The target is the RQC P-site tRNA stabilizing factor from Clostridia, or possibly one domain of it: MRLDKFLKLSRLIKRRTVAKEACDKGMVSVNGKVAKAGDILKVGDIIEIDFGTRVIKAEVLDLKEHALKEDAEKMYRLI

The starting binder is a nanobody of 122 residues: QVQLQESGGGSVQAGGSLKLSCAASGRPISRYSVGWFRQAPGQDREFVATIFKGGGTRYADSVKGRFTISRDNAKNTGYLQMNSLKPEDTAVYYCAADDVIIPLLMEDWDYWGQGTQVTVSS

Co-folded model of the target and the binder:
């Protein structure tokens, strides 16, 4: 699953275009390396998002697409 | 689903302080990121501060060091402490909420209060 799609589906970021822009600005890292919006995620990957005062860290738990908004929280674990 | 009601606005002299409240009902405020926005007469609504669902805060440059966003989950209420107020802080202040971890744009916020007027006289 593409990083920008995951960020949207997980509801870490609301819109895919905003997720892509965050990646383009270097705000998003995967496993300690600045990531591109098109990077392919694996279960167990660590995503870091830097939005100013704190870095948000999330472990990828599930890459299956969910139909329900409430299932978005099952896609990751905040560290 | 979550309803928001602002309070604590009013008139104050320049250099004064106010504390705004954003009372949430219908859902626990702990499930949301909370934002404060403001709109001066004849201007677009602008970002003031955010306290994120996952932790952390963000402030507009114009209010950094003067304003503090916080929340009390037990009281189901968000807060904006405004210190060293200036006439240019005069606006209607709006509370907003969204269940996204990082709402970045104004259109990312689904739930809004009706606003509370803040007037700062020189």
């Amino acid at each position: 699953m593409r990083l920008d799609k995951f960020l949207k589906l997980s509801r870490l970021i609301k819109r895919r275009t905003v997720a892509k822009e965050a990646c383009d600005k270097g705000m998003v890292s995967v496993n300690g390396k600045v990531a591109k919006a098109g990077d392919i995620l694996k279960v167990g990957d660590i995503i870091e998002i830097d939005f100013g005062t704190r870095v948000i860290k999330a472990e990828v738990l599930d890459l299956k697409e969910h139909a329900l908004k409430e299932d978005a929280e099952k896609m990751y674990r905040l560290i | 689903q979550v309803q928001l009601q602002e309070s604590g606005g009013g008139s104050v002299q320049a250099g004064g302080s106010l504390k705004l409240s954003c009372a949430a009902s219908g859902r626990p405020i702990s499930r949301y990121s909370v934002g404060w926005f403001r709109q001066a007469p004849g201007q677009d609504r602008e970002f003031v501060a955010t306290i994120f669902k996952g932790g952390g805060t963000r402030y507009a440059d114009s209010v950094k060091g003067r304003f503090t966003i916080s929340r009390d989950n037990a009281k189901n209420t968000g807060y904006l402490q405004m210190n060293s107020l200036k006439p240019e802080d005069t606006a209607v202040y709006y509370c907003a909420a969204d269940d996204v971890i990082i709402p970045l744009l104004m259109e990312d916020w689904d739930y809004w209060g009706q606003g509370t007027q803040v007037t700062v006289s020189s």

All structures here are predicted and every effect on binding is judged from those models, with nothing measured. The starting nanobody has no reliably modelled position on the target. It serves as the initial working design, against which variants are compared until one replaces it. Each chain is numbered sequentially, without antibody numbering conventions, and substitutions always refer to the binder.

What does L104Y do in CDR3? The predicted effect is neutral, and Leu104 stays. Tyrosine adds an aromatic ring and a hydroxyl, but neither version docks convincingly, so there are no contacts to compare.

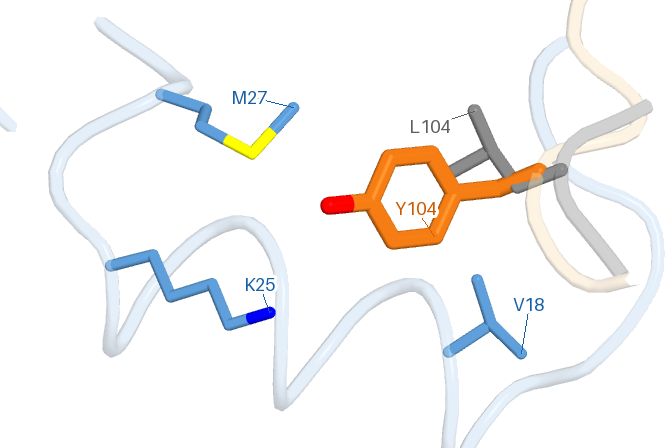
L104Y near the target's Val18, Lys25 and Met27, with the old side chain gray, the new one orange and target residues blue. Here and below, any dashes link polar atoms that lie close in one sampled model; the discussion ignores those that don't recur across predictions.

How do D98Y, I101D and D110E fare together? Their predicted effect is negative. They remove one acid from CDR3, put another in place of a hydrophobic residue and lengthen a third. With the pose still uncertain, the cause cannot be traced.

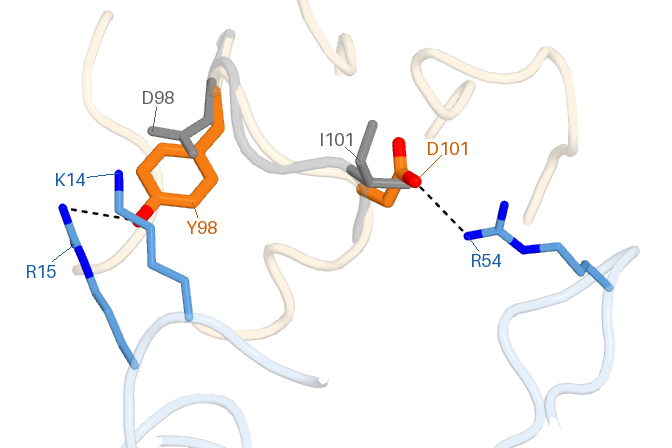
I101D and D98Y with the target's Lys14, Arg15 and Arg54, the old binder overlaid on the new pose.

What about G56E in CDR2, with D99E and I101W in CDR3? This variant has a negative predicted effect. All three side chains grow, and the nanobody remains without a dependable placement that could explain the decline.

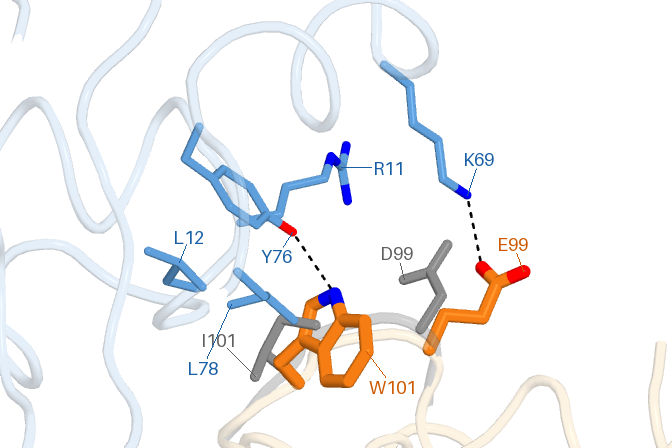
I101W and D99E beside the target's Arg11, Leu12, Lys69, Tyr76 and Leu78.

What comes of pairing I102T with D108E? The effect is predicted to be negative. Threonine makes CDR3 less hydrophobic and glutamate extends an acid's reach, but the models are too uncertain to show which matters.

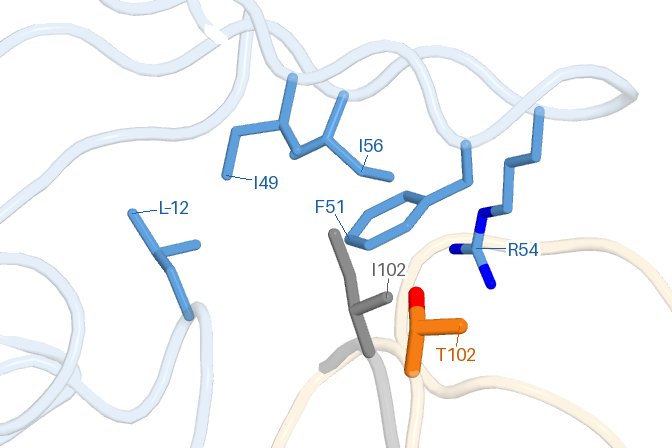
I102T with the target's Leu12, Ile49, Phe51, Arg54 and Ile56.

What happens with Y32L in CDR1 and V100A in CDR3? Shrinking these two side chains has a negative predicted effect. Neither model offers trustworthy contacts to account for it.

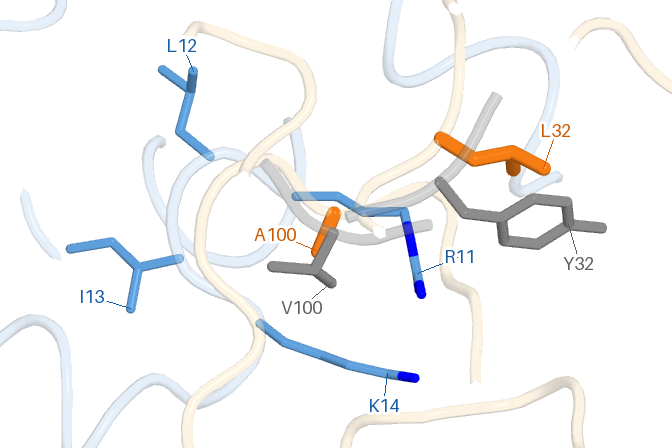
V100A and Y32L with target residues Arg11, Leu12, Ile13 and Lys14.

And D108Q on its own? The predicted effect is negative. Removing this CDR3 charge might matter against a target rich in lysine and arginine, though without a settled pose that is a guess.

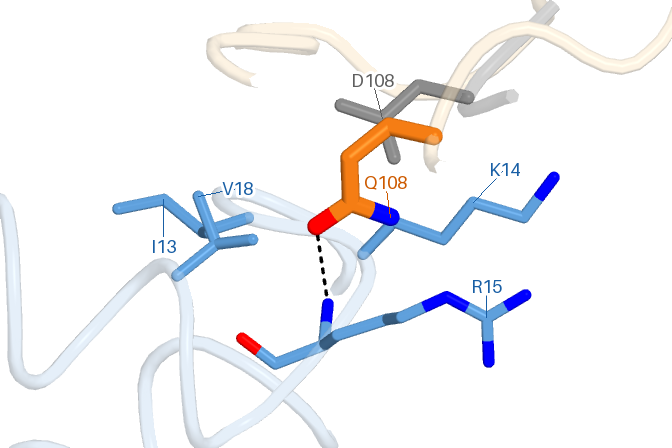
D108Q near the target's Ile13, Lys14, Arg15 and Val18.

How does G54H in CDR2 combine with I101M and I102L in CDR3? The predicted effect is positive, and all three enter the working design. There is now a credible pose. The binder's Met101 and Leu102 form backbone-to-backbone hydrogen bonds with the target's Arg11 and Leu12, respectively. Met101 rests against the target's Leu12 and Ile56, Leu102 against its Ile49, Phe51 and Ile56, and the binder's His54 also meets that Ile56.

Both replaced isoleucines branch close to the backbone, so their successors may fit this hydrophobic patch more easily. No single substitution can be given the credit.

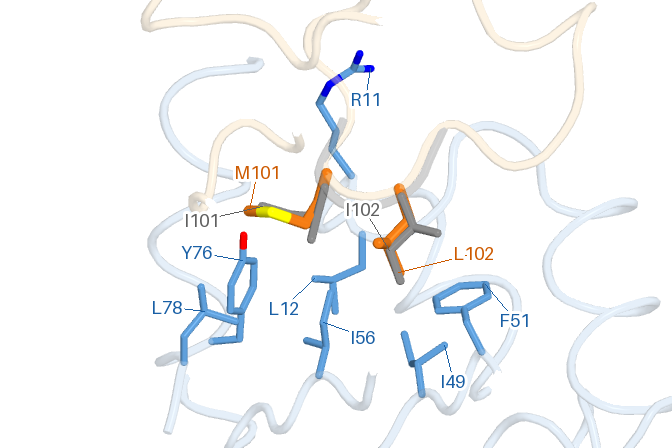
I102L and I101M among the target's Arg11, Leu12, Ile49, Phe51, Ile56, Tyr76 and Leu78.

What follows from V100D, M101I and L104M? The predicted effect is strongly negative, and the pose becomes unreliable. In the working design, Val100 lies against the target's Arg11, Ile13 and Lys14, Met101 supplies packing and a backbone bond, and Leu104 touches the target's Ile13 and Val18. Aspartate may be a poor substitute for valine's nonpolar surface even with basic neighbors, but the three changes cannot be separated.

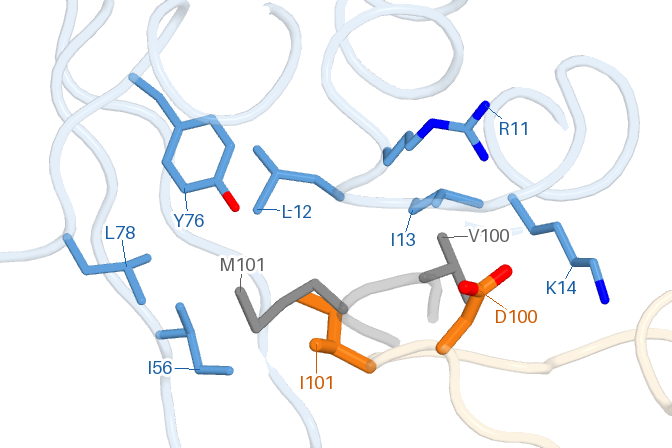
M101I and V100D with target residues including Arg11, Leu12, Ile13, Lys14 and Ile56.

Where do D98N, D99H and L102M lead? They have a large negative predicted effect, leaving no dependable pose. The binder's Asp98 had formed a salt bridge with the target's Lys14, and Asp99 with its Arg11 and Lys69. Losing both acids is a plausible cause, although methionine may also disturb the packing that Leu102 provided.

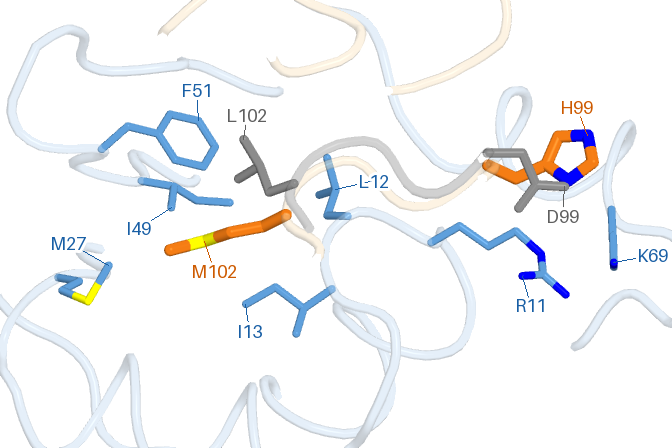
L102M and D99H with target residues including Arg11, Leu12, Ile49, Phe51 and Lys69.

What does M101Y do alone? Its predicted effect is negative, so Met101 stays. Tyrosine keeps the backbone bond to the target's Arg11 and the packing against Leu12 and Ile56, and reaches Leu78 too. Elsewhere, the binder's His54 gains a backbone hydrogen bond to the target's Arg54, and the binder's Glu107 pairs with the target's Arg15. Leu102 trades contact with the target's Ile56 for its Ile13. These mostly added contacts do not explain the decline.

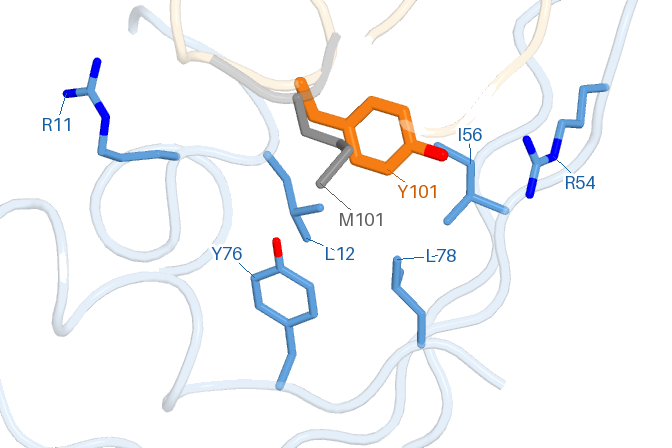
M101Y beside the target's Arg11, Leu12, Arg54, Ile56, Tyr76 and Leu78.

How does K53R in CDR2 compare? The predicted effect is strongly positive, and Arg53 joins the working design. Both lysine and arginine form a salt bridge with the target's Glu73, on a helix. Arginine's broad guanidinium group may engage that acid with better geometry, but the unchanged pairing does not itself explain so large a gain.

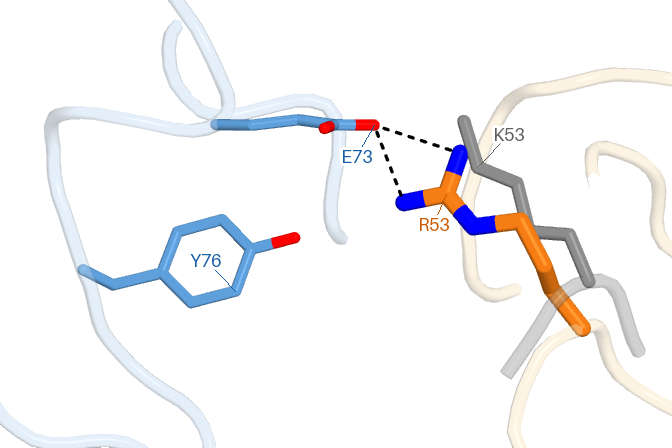
K53R with the target's Glu73 and Tyr76.

What of H54N and G56Y in CDR2, with D110K in CDR3? Together they have a negative predicted effect. The binder's His54 and Gly56 only graze the target here, whereas Asn54 meets the target's Leu78 and Tyr56 lies against its Arg54 and Ile56. However, Lys110 merely brushes the target's Lys14, with which Asp110 had a salt bridge, and the binder's Thr57 loses a backbone hydrogen bond to the target's Thr53. Those polar losses may outweigh the added packing.

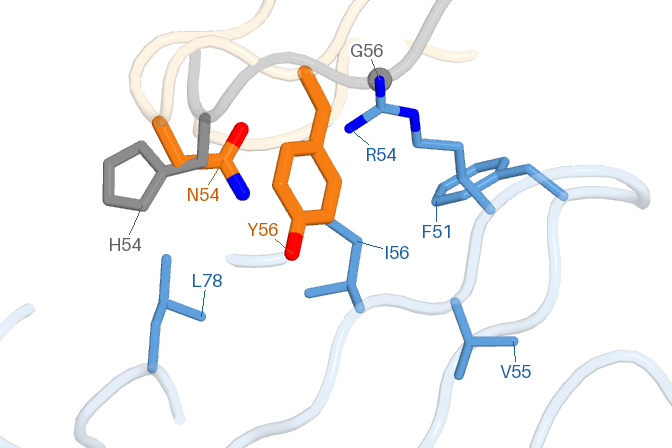
H54N and G56Y near the target's Phe51, Arg54, Val55, Ile56 and Leu78.

What happens when L104Y is paired with L105E? The effect is predicted to be positive, and both are adopted. The two leucines had leaned on the target's Val18. Tyr104 instead meets its Phe51, while Glu105 keeps the Val18 contact and adds a salt bridge to its Arg15.

These gains appear to offset Glu105's closeness to the target's like-charged Glu21 and the loss of a backbone hydrogen bond from the binder's Asp108 to the target's Lys14. L104Y was neutral earlier, but in a design without a settled pose, so the credit here remains shared.

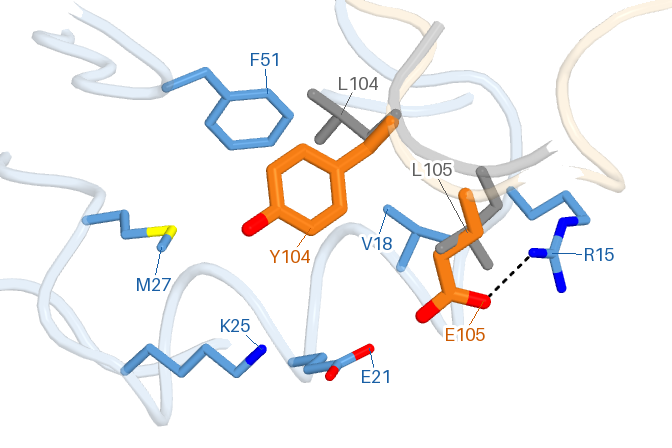
L104Y and L105E with the target's Arg15, Val18, Glu21, Lys25, Met27 and Phe51.

What difference does V100M make? A large negative one is predicted, and the docking becomes uncertain. The binder's Val100 had nestled against the target's Arg11, Ile13 and Lys14. Methionine is hydrophobic too, so shape is the likely issue. Variants carrying alanine or aspartate here also declined, albeit with other substitutions, which is consistent with a close fit for valine.

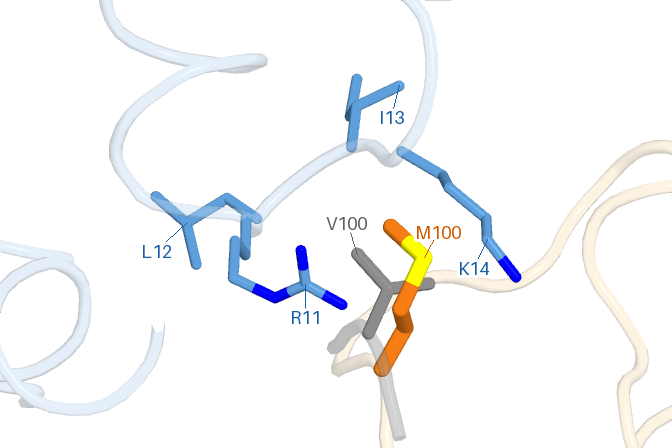
V100M beside the target's Arg11, Leu12, Ile13 and Lys14.

How does Y104M fare? Its predicted effect is positive, and it is carried forward. Where tyrosine packed against the target's Phe51 only, methionine also reaches Ile13, Val18, Ala22 and Met27, while the binder's Glu105 loses its Val18 contact. A flexible, nonpolar chain seems to follow this hollow better than a rigid ring. Met104 also appeared in an earlier variant that lost its pose, which suggests that the accompanying substitutions were responsible then.

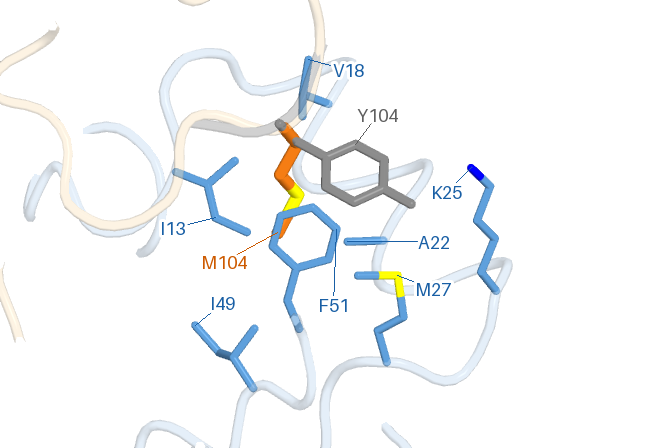
Y104M among the target's Ile13, Val18, Ala22, Lys25, Met27, Ile49 and Phe51.

What does D99F bring? The predicted effect is sharply negative. Phenylalanine lies against the target's Lys69 but cannot replace aspartate's salt bridges to that residue and Arg11. Although the binder's Arg53 gains packing with the target's Glu73, its His54 and Thr57 lose backbone hydrogen bonds to the target's Arg54 and Thr53. Together with the decline of the variants containing D99E and D99H, this suggests that a short acid suits the position.

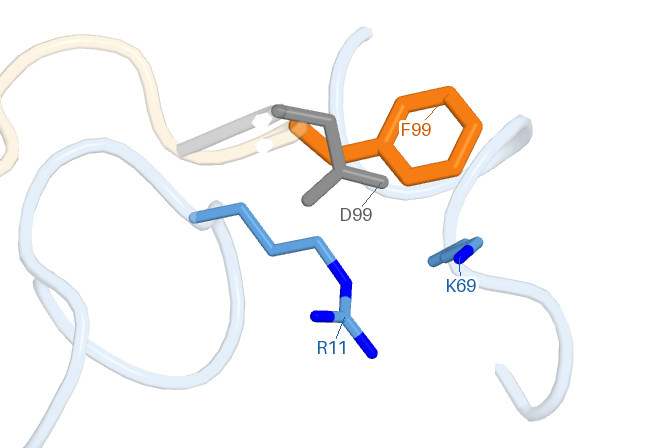
D99F with the target's Arg11 and Lys69.

The best design overall carries K53R, G54H, I101M, I102L, L104M and L105E. It has a confidently modelled interface and is predicted to bind far better than the start: QVQLQESGGGSVQAGGSLKLSCAASGRPISRYSVGWFRQAPGQDREFVATIFRHGGTRYADSVKGRFTISRDNAKNTGYLQMNSLKPEDTAVYYCAADDVMLPMEMEDWDYWGQGTQVTVSS

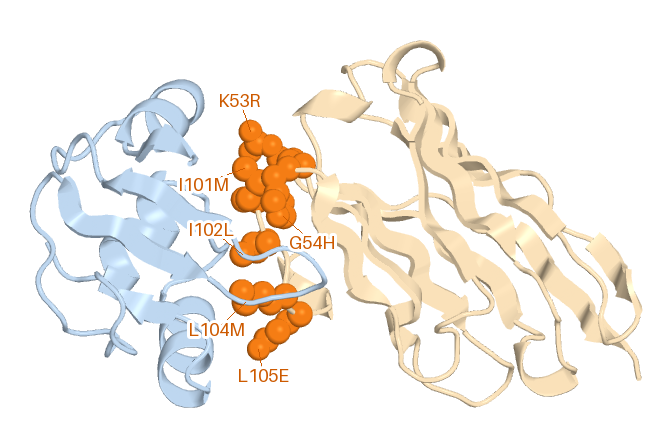
The whole final complex, with the target pale blue, the binder pale orange and side chains that differ from the start as orange spheres.

For this target, the predictions favor a CDR3 that bonds backbone to backbone with the target's Arg11 and Leu12 and presents well-fitted nonpolar side chains. That means compact Val100 against the target's Ile13, Met101 and Leu102 on the patch around its Ile56, and flexible Met104 between its Val18, Met27 and Phe51.

Around this core they favor binder acids facing the target's basic residues: Asp99 for Arg11 and Lys69, Asp98 and Asp110 for Lys14, and Asp108 for Arg15. The case for the binder's Glu105 is weaker, since it ends up near the target's Glu21 without its salt bridge. In CDR2, arginine at position 53 is preferred for the target's Glu73, while His54 and Thr57 hydrogen-bond to the target's Arg54 and Thr53, and Phe52 and Arg58 cover its Phe51.

The models argue against removing the binder's salt-bridging aspartates, especially Asp99, lengthening Val100, or choosing tyrosine over methionine at positions 101 and 104.